# A helical minibinder against Alteromonas arginine decarboxylase

The target is arginine decarboxylase from Alteromonas, and the sequence used here may represent only one domain of the protein.

Target sequence: MYQPPYKIENLDNWICITLRGVWDMATNIQYLSALANELNAKKGKSFNIAVDMRGWVVPFSEITERIKAPIHLDRRNQRCEVWLEEQGMKVDHIADKFFNEQHVKLTRTYSSSDFLAHIKVLENEPLVSHMSQWLQQNQVDKQN

The binding site combines a helical face with a neighbouring loop, both mixing nonpolar and polar side chains. The binder is a minibinder of 64 residues.

Starting binder sequence: SDEEFLARMETALDENSFIARNEMGESESDVRAIRNAIRSLFKALYKNGIPVEEIFSFVGSLFN

Predicted starting complex, target first:
Amino acid sequence: MYQPPYKIENLDNWICITLRGVWDMATNIQYLSALANELNAKKGKSFNIAVDMRGWVVPFSEITERIKAPIHLDRRNQRCEVWLEEQGMKVDHIADKFFNEQHVKLTRTYSSSDFLAHIKVLENEPLVSHMSQWLQQNQVDKQN
Amino acid sequence: SDEEFLARMETALDENSFIARNEMGESESDVRAIRNAIRSLFKALYKNGIPVEEIFSFVGSLFN
Repeated sequence: MYQPPYKIENLDNWICITLRGVWDMATNIQYLSALANELNAKKGKSFNIAVDMRGWVVPFSEITERIKAPIHLDRRNQRCEVWLEEQGMKVDHIADKFFNEQHVKLTRTYSSSDFLAHIKVLENEPLVSHMSQWLQQNQVDKQN
Repeated sequence: SDEEFLARMETALDENSFIARNEMGESESDVRAIRNAIRSLFKALYKNGIPVEEIFSFVGSLFN
């Protein structure tokens, strides 16, 4: 079944993002536009971000290497961000830029169980259940 | 003003379309898709309140 290269959904005060597959340049730029629009919609509202990176082939090295003038989207009302990465995924450079330039607390996890355990520390059981369903509905593959 | 931004954006898109064609191996449909994505990015950043000079600097860096 086809999975979109990214999907951005709102779940209560969480922006839930999936990143999937191999991105071309146009897709990467389109994602930046979509993220900027979501953050603009959150002006004046407290929010968090969850990013599910399972099955994503990181294209950020090309764009990161090209970008010499970084852009700072409005994250003033963002409190935390939680990532679900795959083991060995090379996204440290993204985490370094994000962490060094933002007040946002970033938590990186490497399994669905660790991800949900962290959400459980932050939220009540109904939201944890919704996050579990979100992860299950967006599982990678099985079989591209 | 909004009009000045839009005019400057279209000028930059025309210039960057030329650069994209010179990057070799890009199809006309790929160039068109990239150009449309960049237009959307300009507008999204502008609506987000980012200073115009930062928008053009950031987007320009994508072509270097």

On the target, the helical face runs from M25 to N40 and the loop from R66 to L73. In the starting design, the binder's second helix lays I34, A37, I38, L41 and A44 along that face, while its third helix brings F58, S61 and L62 to the loop. All structures and binding outcomes described here are computed predictions, not measurements. Each round makes one change to the running best, which at first is the starting design.

## Around the target's R66 and I67

Round 1 introduces S61V, and predicted affinity decreases. The binder's S61, in the third helix, rests against the target's I67, whereas the valine variant cannot be placed reliably on the target. A side chain branched so near the backbone may suit this helical position poorly, though that is only an inference. Serine stays.

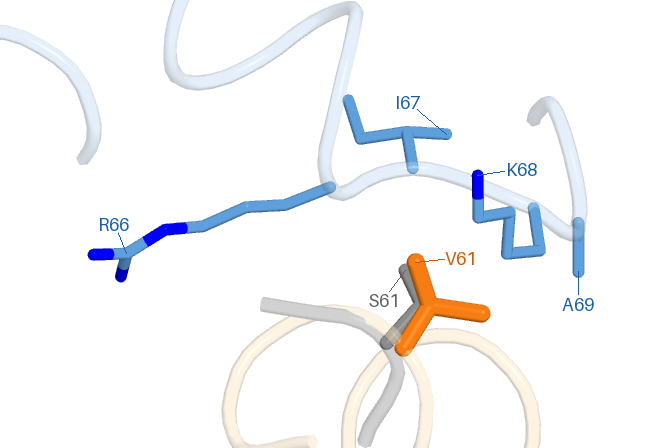
S61V laid onto the earlier design's pose, with the old side chain in gray, the new one in orange and target residues R66, I67, K68 and A69 in blue. In every panel, a dashed line is a polar contact in that particular model; only those that persist from model to model count as bonds in the text.

In round 2, E23R is predicted to be advantageous. The glutamate, in the binder's first helix, only grazes the target's R66, and the arginine has no lasting target contact. The gains appear elsewhere: binder N48 hydrogen-bonds to the backbone of target A36, and binder L62 and F63 pack against target R66 and M25, respectively. Simple charge pairing would favor glutamate near an arginine, so the benefit is probably indirect, perhaps a shift in how the helices settle. E23R enters the running best.

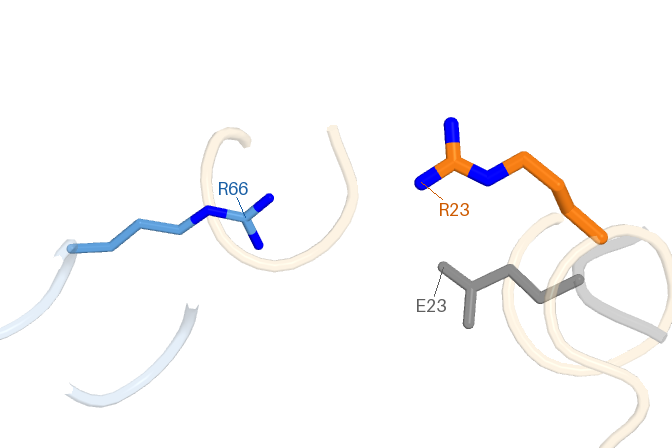
The E23R change beside the target's R66.

## The helical face and the binder's tail

With A37I in round 3, predicted binding is much weaker. The binder's A37 sits in the second helix, its methyl group against the target's A26 and I29. With isoleucine there, no dependable bound arrangement emerges. The helices probably approach too closely to admit a larger side chain, even a nonpolar one, and alanine is retained.

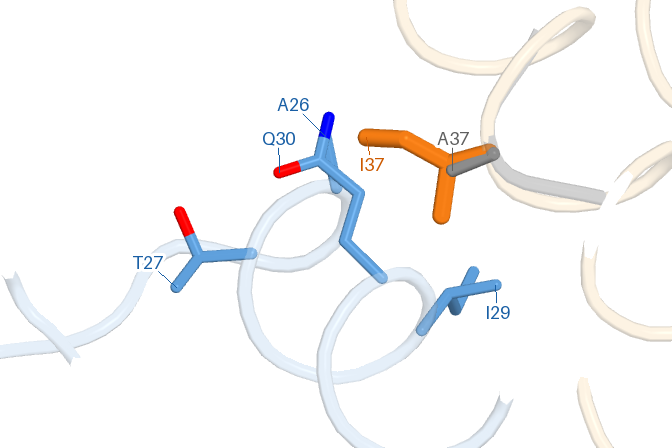
A37I laid onto the earlier design's pose, near target residues A26, T27, I29 and Q30.

Round 4 makes N64V at the binder's C-terminus, and the change is predicted to be damaging. Asparagine and valine both hydrogen-bond to the target's R66 through their backbone, so the contacts do not explain the loss. The running best keeps N64.

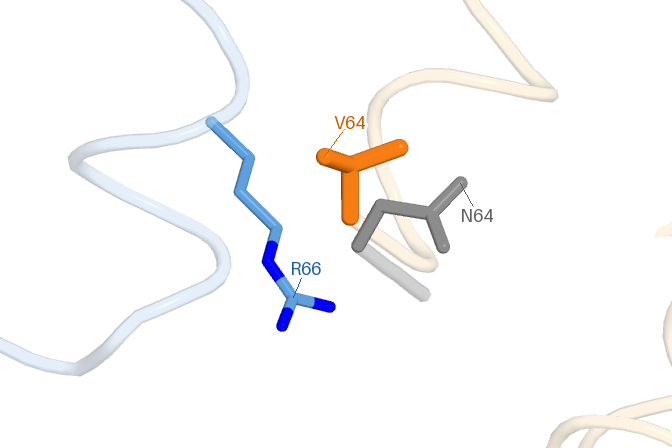
The N64V change with the target's R66.

I34K, in round 5, sharply decreases predicted affinity. The binder's I34 covers the target's M25 and A26 at one end of the helical face, and the lysine variant finds no well-defined position on the target. Replacing a compact hydrophobic group with a flexible, charged one probably sacrifices packing and draws a charge partly out of water. The change is dropped.

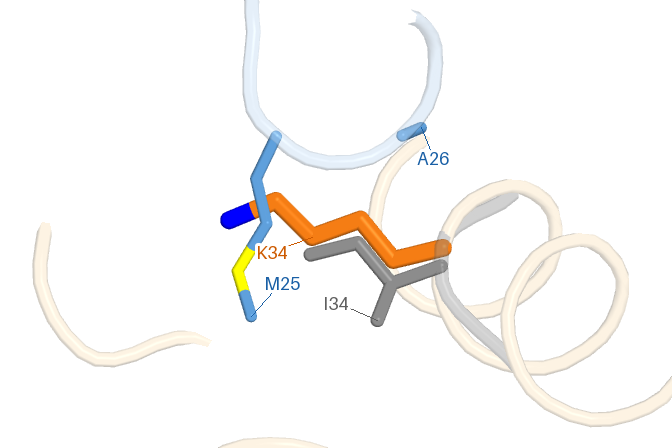
I34K laid onto the earlier design's pose, next to target residues M25 and A26.

## From the target's S33 to N40

Round 6 tries S40A, which is predicted to be highly damaging. The binder's S40, in the second helix, makes only glancing contact with the target's S33, yet the alanine variant has no reliable binding mode. So light a contact does not account for so large a loss, although the hydroxyl may matter at this polar spot.

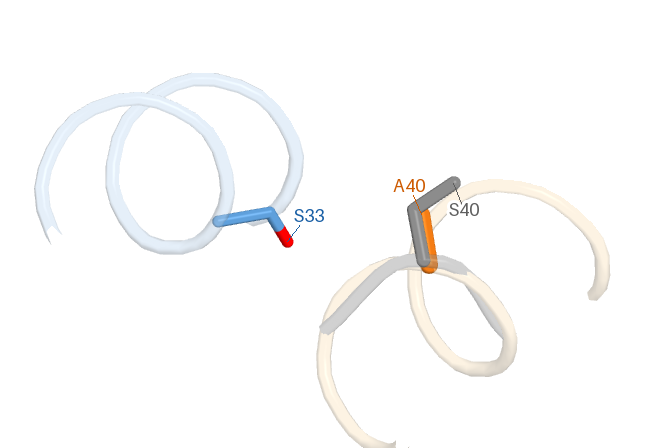
The S40A change opposite the target's S33.

Round 7 changes the same serine, S40Q, and predicted binding is weaker than for the running best. Glutamine brushes the target's S33 much as serine does. Taken together, the two rounds suggest a preference for a side chain that is both small and polar, since alanine keeps only the size and glutamine only the polarity. S40 remains.

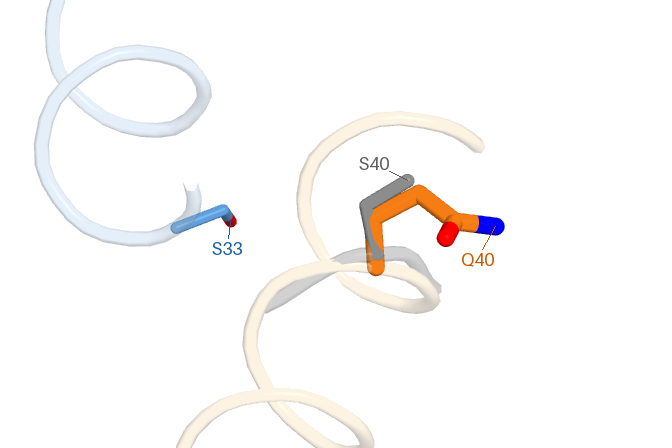
The S40Q change opposite the target's S33.

In round 8, N48A greatly increases predicted affinity. At the end of the binder's second helix, N48 hydrogen-bonds to the backbone of target A36 and D74, while its own backbone bonds to target K43. Alanine gives up these bonds and simply rests on the target's N40. Meanwhile, the binder's E54 gains packing against target I71 and a hydrogen bond to the backbone of target H72, though binder L62 loses its contact with target R66.

An amide must shed water to form hydrogen bonds inside an interface, so those bonds can yield little net benefit. Alanine plausibly avoids this cost and lets the third helix sit better against the loop. The running best now carries E23R/N48A.

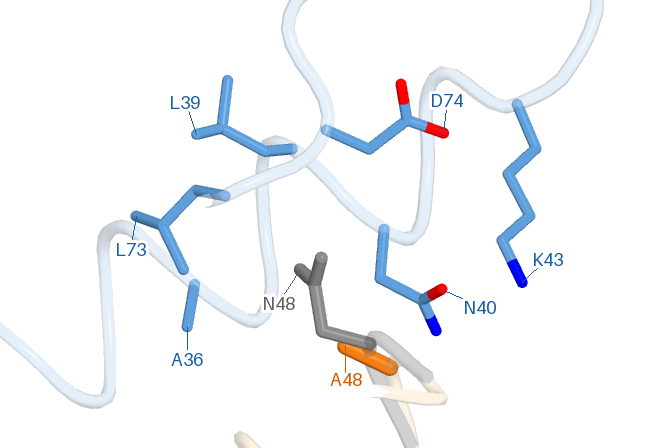
The N48A change among target residues A36, L39, N40, K43, L73 and D74.

## The nonpolar patch at the target's I29 and L32

L41A follows in round 9, and predicted binding becomes far weaker. From the middle of the second helix, the binder's L41 reaches the target's I29, L32 and S33. The alanine variant cannot be docked with confidence. A methyl group probably leaves a hollow where leucine fills the centre of the interface, and L41 is kept.

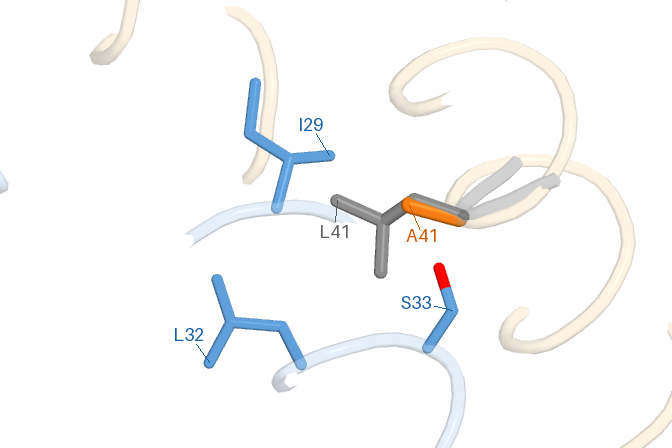
L41A laid onto the earlier design's pose, facing target residues I29, L32 and S33.

Round 10 brings F58W, with a large decrease in predicted affinity. The binder's F58 bridges both parts of the site, touching target L32 on the helix and target I67 and I71 on the loop. Tryptophan contacts only the loop, at I67, P70 and I71. The binder's M24 also loses target M25, and its E54 loses its hold on target I71 and H72. The larger ring seems to fit the space poorly and unsettle its neighbours, so phenylalanine stays.

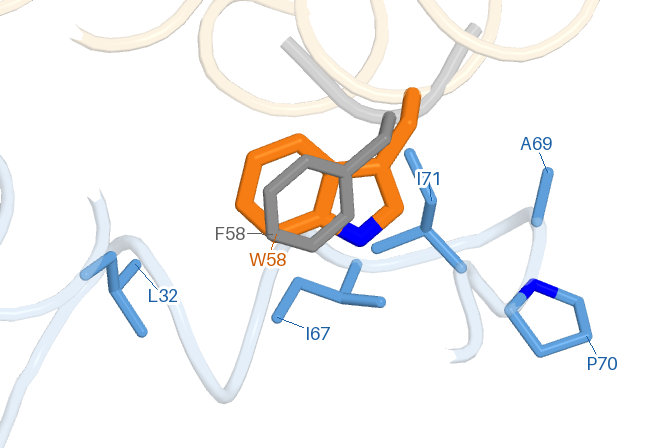
The F58W change with target residues L32, I67, A69, P70 and I71.

For I38S, in round 11, predicted binding is stronger. The binder's I38, in the second helix, packs against the target's I29, which serine scarcely reaches. Reduced contact does not itself explain a gain. One possibility is that binder A37 and L41 already cover I29 well, and a smaller neighbour eases crowding. The running best becomes E23R/I38S/N48A.

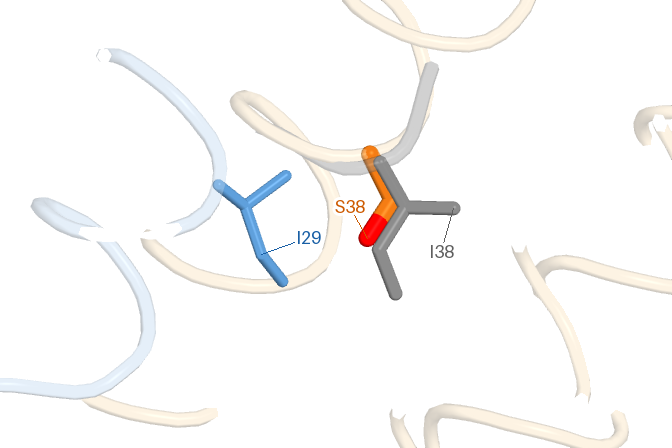
The I38S change beside the target's I29.

## The rim near the target's N37 and N40

Round 12 makes K47R, which is predicted to be tolerated, with affinity essentially unchanged. The binder's K47, late in the second helix, lightly touches the target's N40, while arginine forms a hydrogen bond to the target's N37. At a rim, such a bond may do little more than replace one with water. The running best retains lysine.

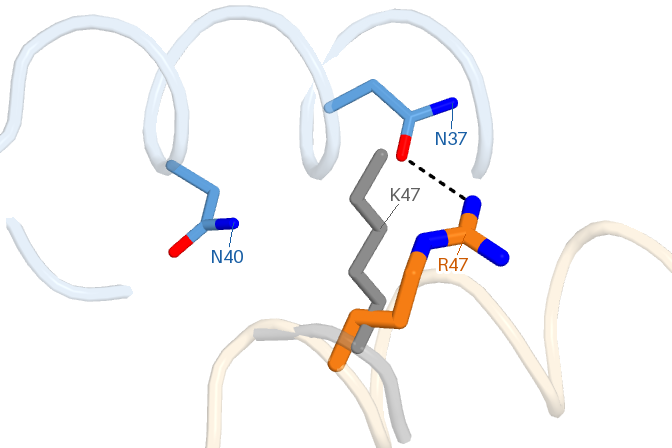
The K47R change near target residues N37 and N40.

With A48H in round 13, predicted affinity decreases. Where the binder's alanine touches only target N40, histidine packs against target L39, N40, L73 and D74 and hydrogen-bonds to the D74 backbone. Binder I50 gains contact with target I71, but binder E54 loses its packing there and its hydrogen bonds to target H72. Like asparagine at this position, histidine appears to make local contacts at the expense of those from E54. Alanine is kept.

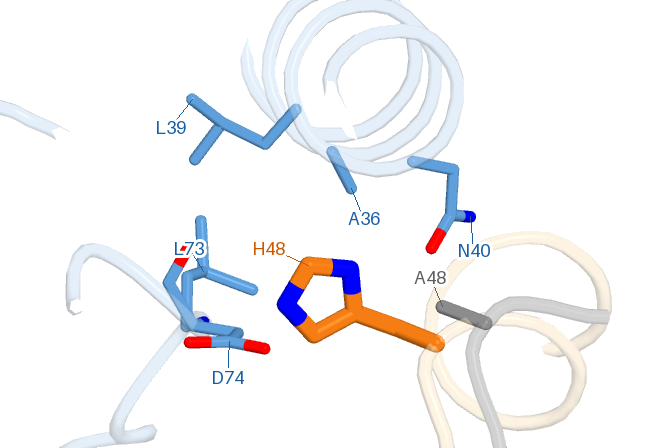
The A48H change among target residues A36, L39, N40, L73 and D74.

## Along the target's loop

S61F, in round 14, is predicted to be strongly damaging. In the running best, the binder's S61 skims the target's I67, K68 and A69. Phenylalanine instead lies against target R66 and K68, and binder I50 gains contact with target I71. The ring's partners are charged, flexible residues that probably offer it little shelter. Along with S61V, this suggests that the position suits a small polar residue better than a larger hydrophobic one. Serine again stays.

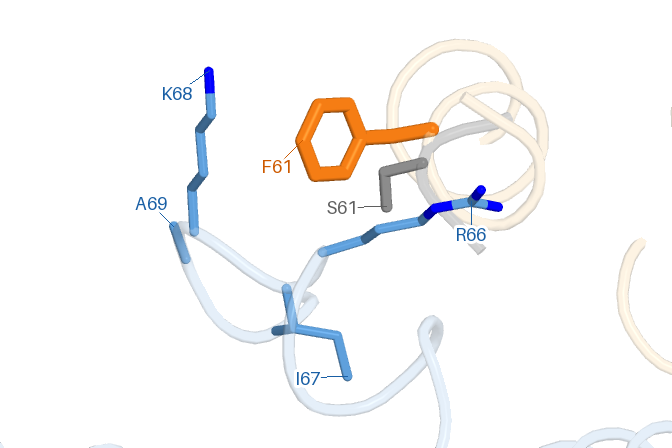
The S61F change alongside target residues R66, I67, K68 and A69.

Round 15 introduces E54W, and predicted binding is weaker. From the third helix, the binder's E54 packs against the target's I71 and H72 and hydrogen-bonds to both the backbone and the side chain of H72. Tryptophan keeps no consistent contact with the target. Binder L45 and F58 also lose target I71, although the backbone of binder A48 gains a hydrogen bond to target K43. The carboxylate seems to secure the loop in a way that an aromatic ring cannot, and E54 is retained.

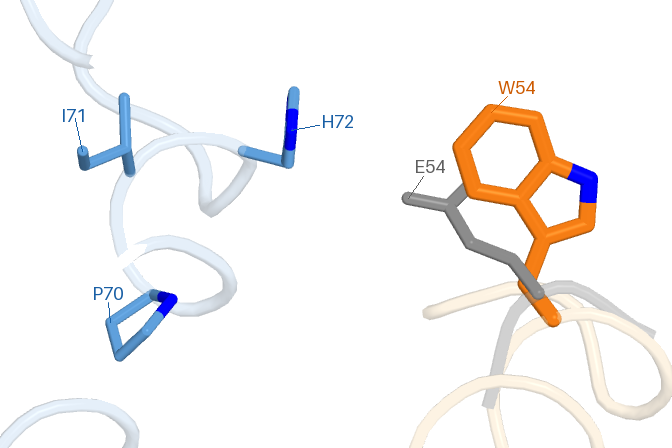
The E54W change by target residues P70, I71 and H72.

## The surface from the target's M25 to Q30

In round 16, A37N decreases predicted affinity steeply. The binder's A37 nestles against the target's A26, I29 and Q30, whereas the asparagine variant yields no trustworthy model of the complex. Polar asparagine and nonpolar isoleucine both fare badly here, which points to size as the likely constraint. The change is not carried forward.

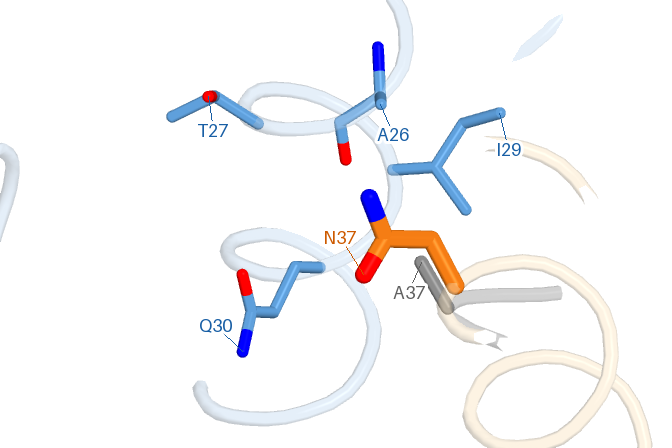
A37N laid onto the earlier design's pose, near target residues A26, T27, I29 and Q30.

Round 17 tries L62F, and predicted affinity stays about level. The binder's L62, in the third helix, touches the target's I29 and I67. Phenylalanine keeps I29 but exchanges I67 for target M25 and L32. One set of nonpolar contacts apparently compensates for the other, and the running best keeps leucine.

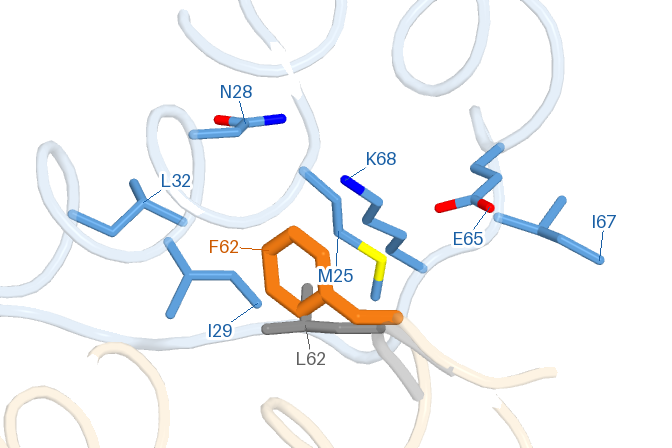
The L62F change with target residues including M25, I29, L32 and I67.

## The interface as a whole

The overall best design is E23R/I38S/N48A, with a confidently modelled interface and much stronger predicted binding than the starting design.

Final binder sequence: SDEEFLARMETALDENSFIARNRMGESESDVRAIRNASRSLFKALYKAGIPVEEIFSFVGSLFN

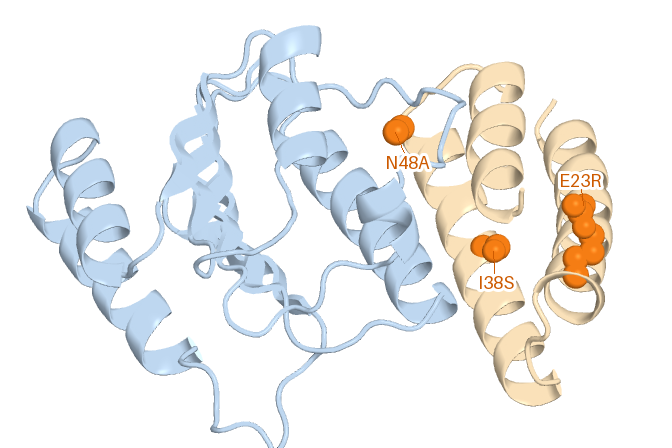
The whole final complex, with the target in pale blue, the binder in pale orange and the side chains that differ from the start as orange spheres.

Against this target, the predictions favor a closely fitted hydrophobic centre. The binder's I34 covers target M25 and A26, its L41 meets target I29 and L32, and its F58 spans the target's helix and loop. Leucine and phenylalanine serve about equally at binder position 62. On the loop side, glutamate is favored at binder position 54, where it hydrogen-bonds to target H72.

Around that centre, the predictions favor small binder residues: alanine at 37 and 48, and serine at 38, 40 and 61. They also prefer arginine to glutamate at 23 and asparagine to valine at 64, for reasons the direct contacts leave unclear. They argue against putting lysine at 34, trimming L41 to alanine, enlarging F58 to tryptophan, or adding bulk at 37, 48 or 61, even where a larger side chain touches more of the target.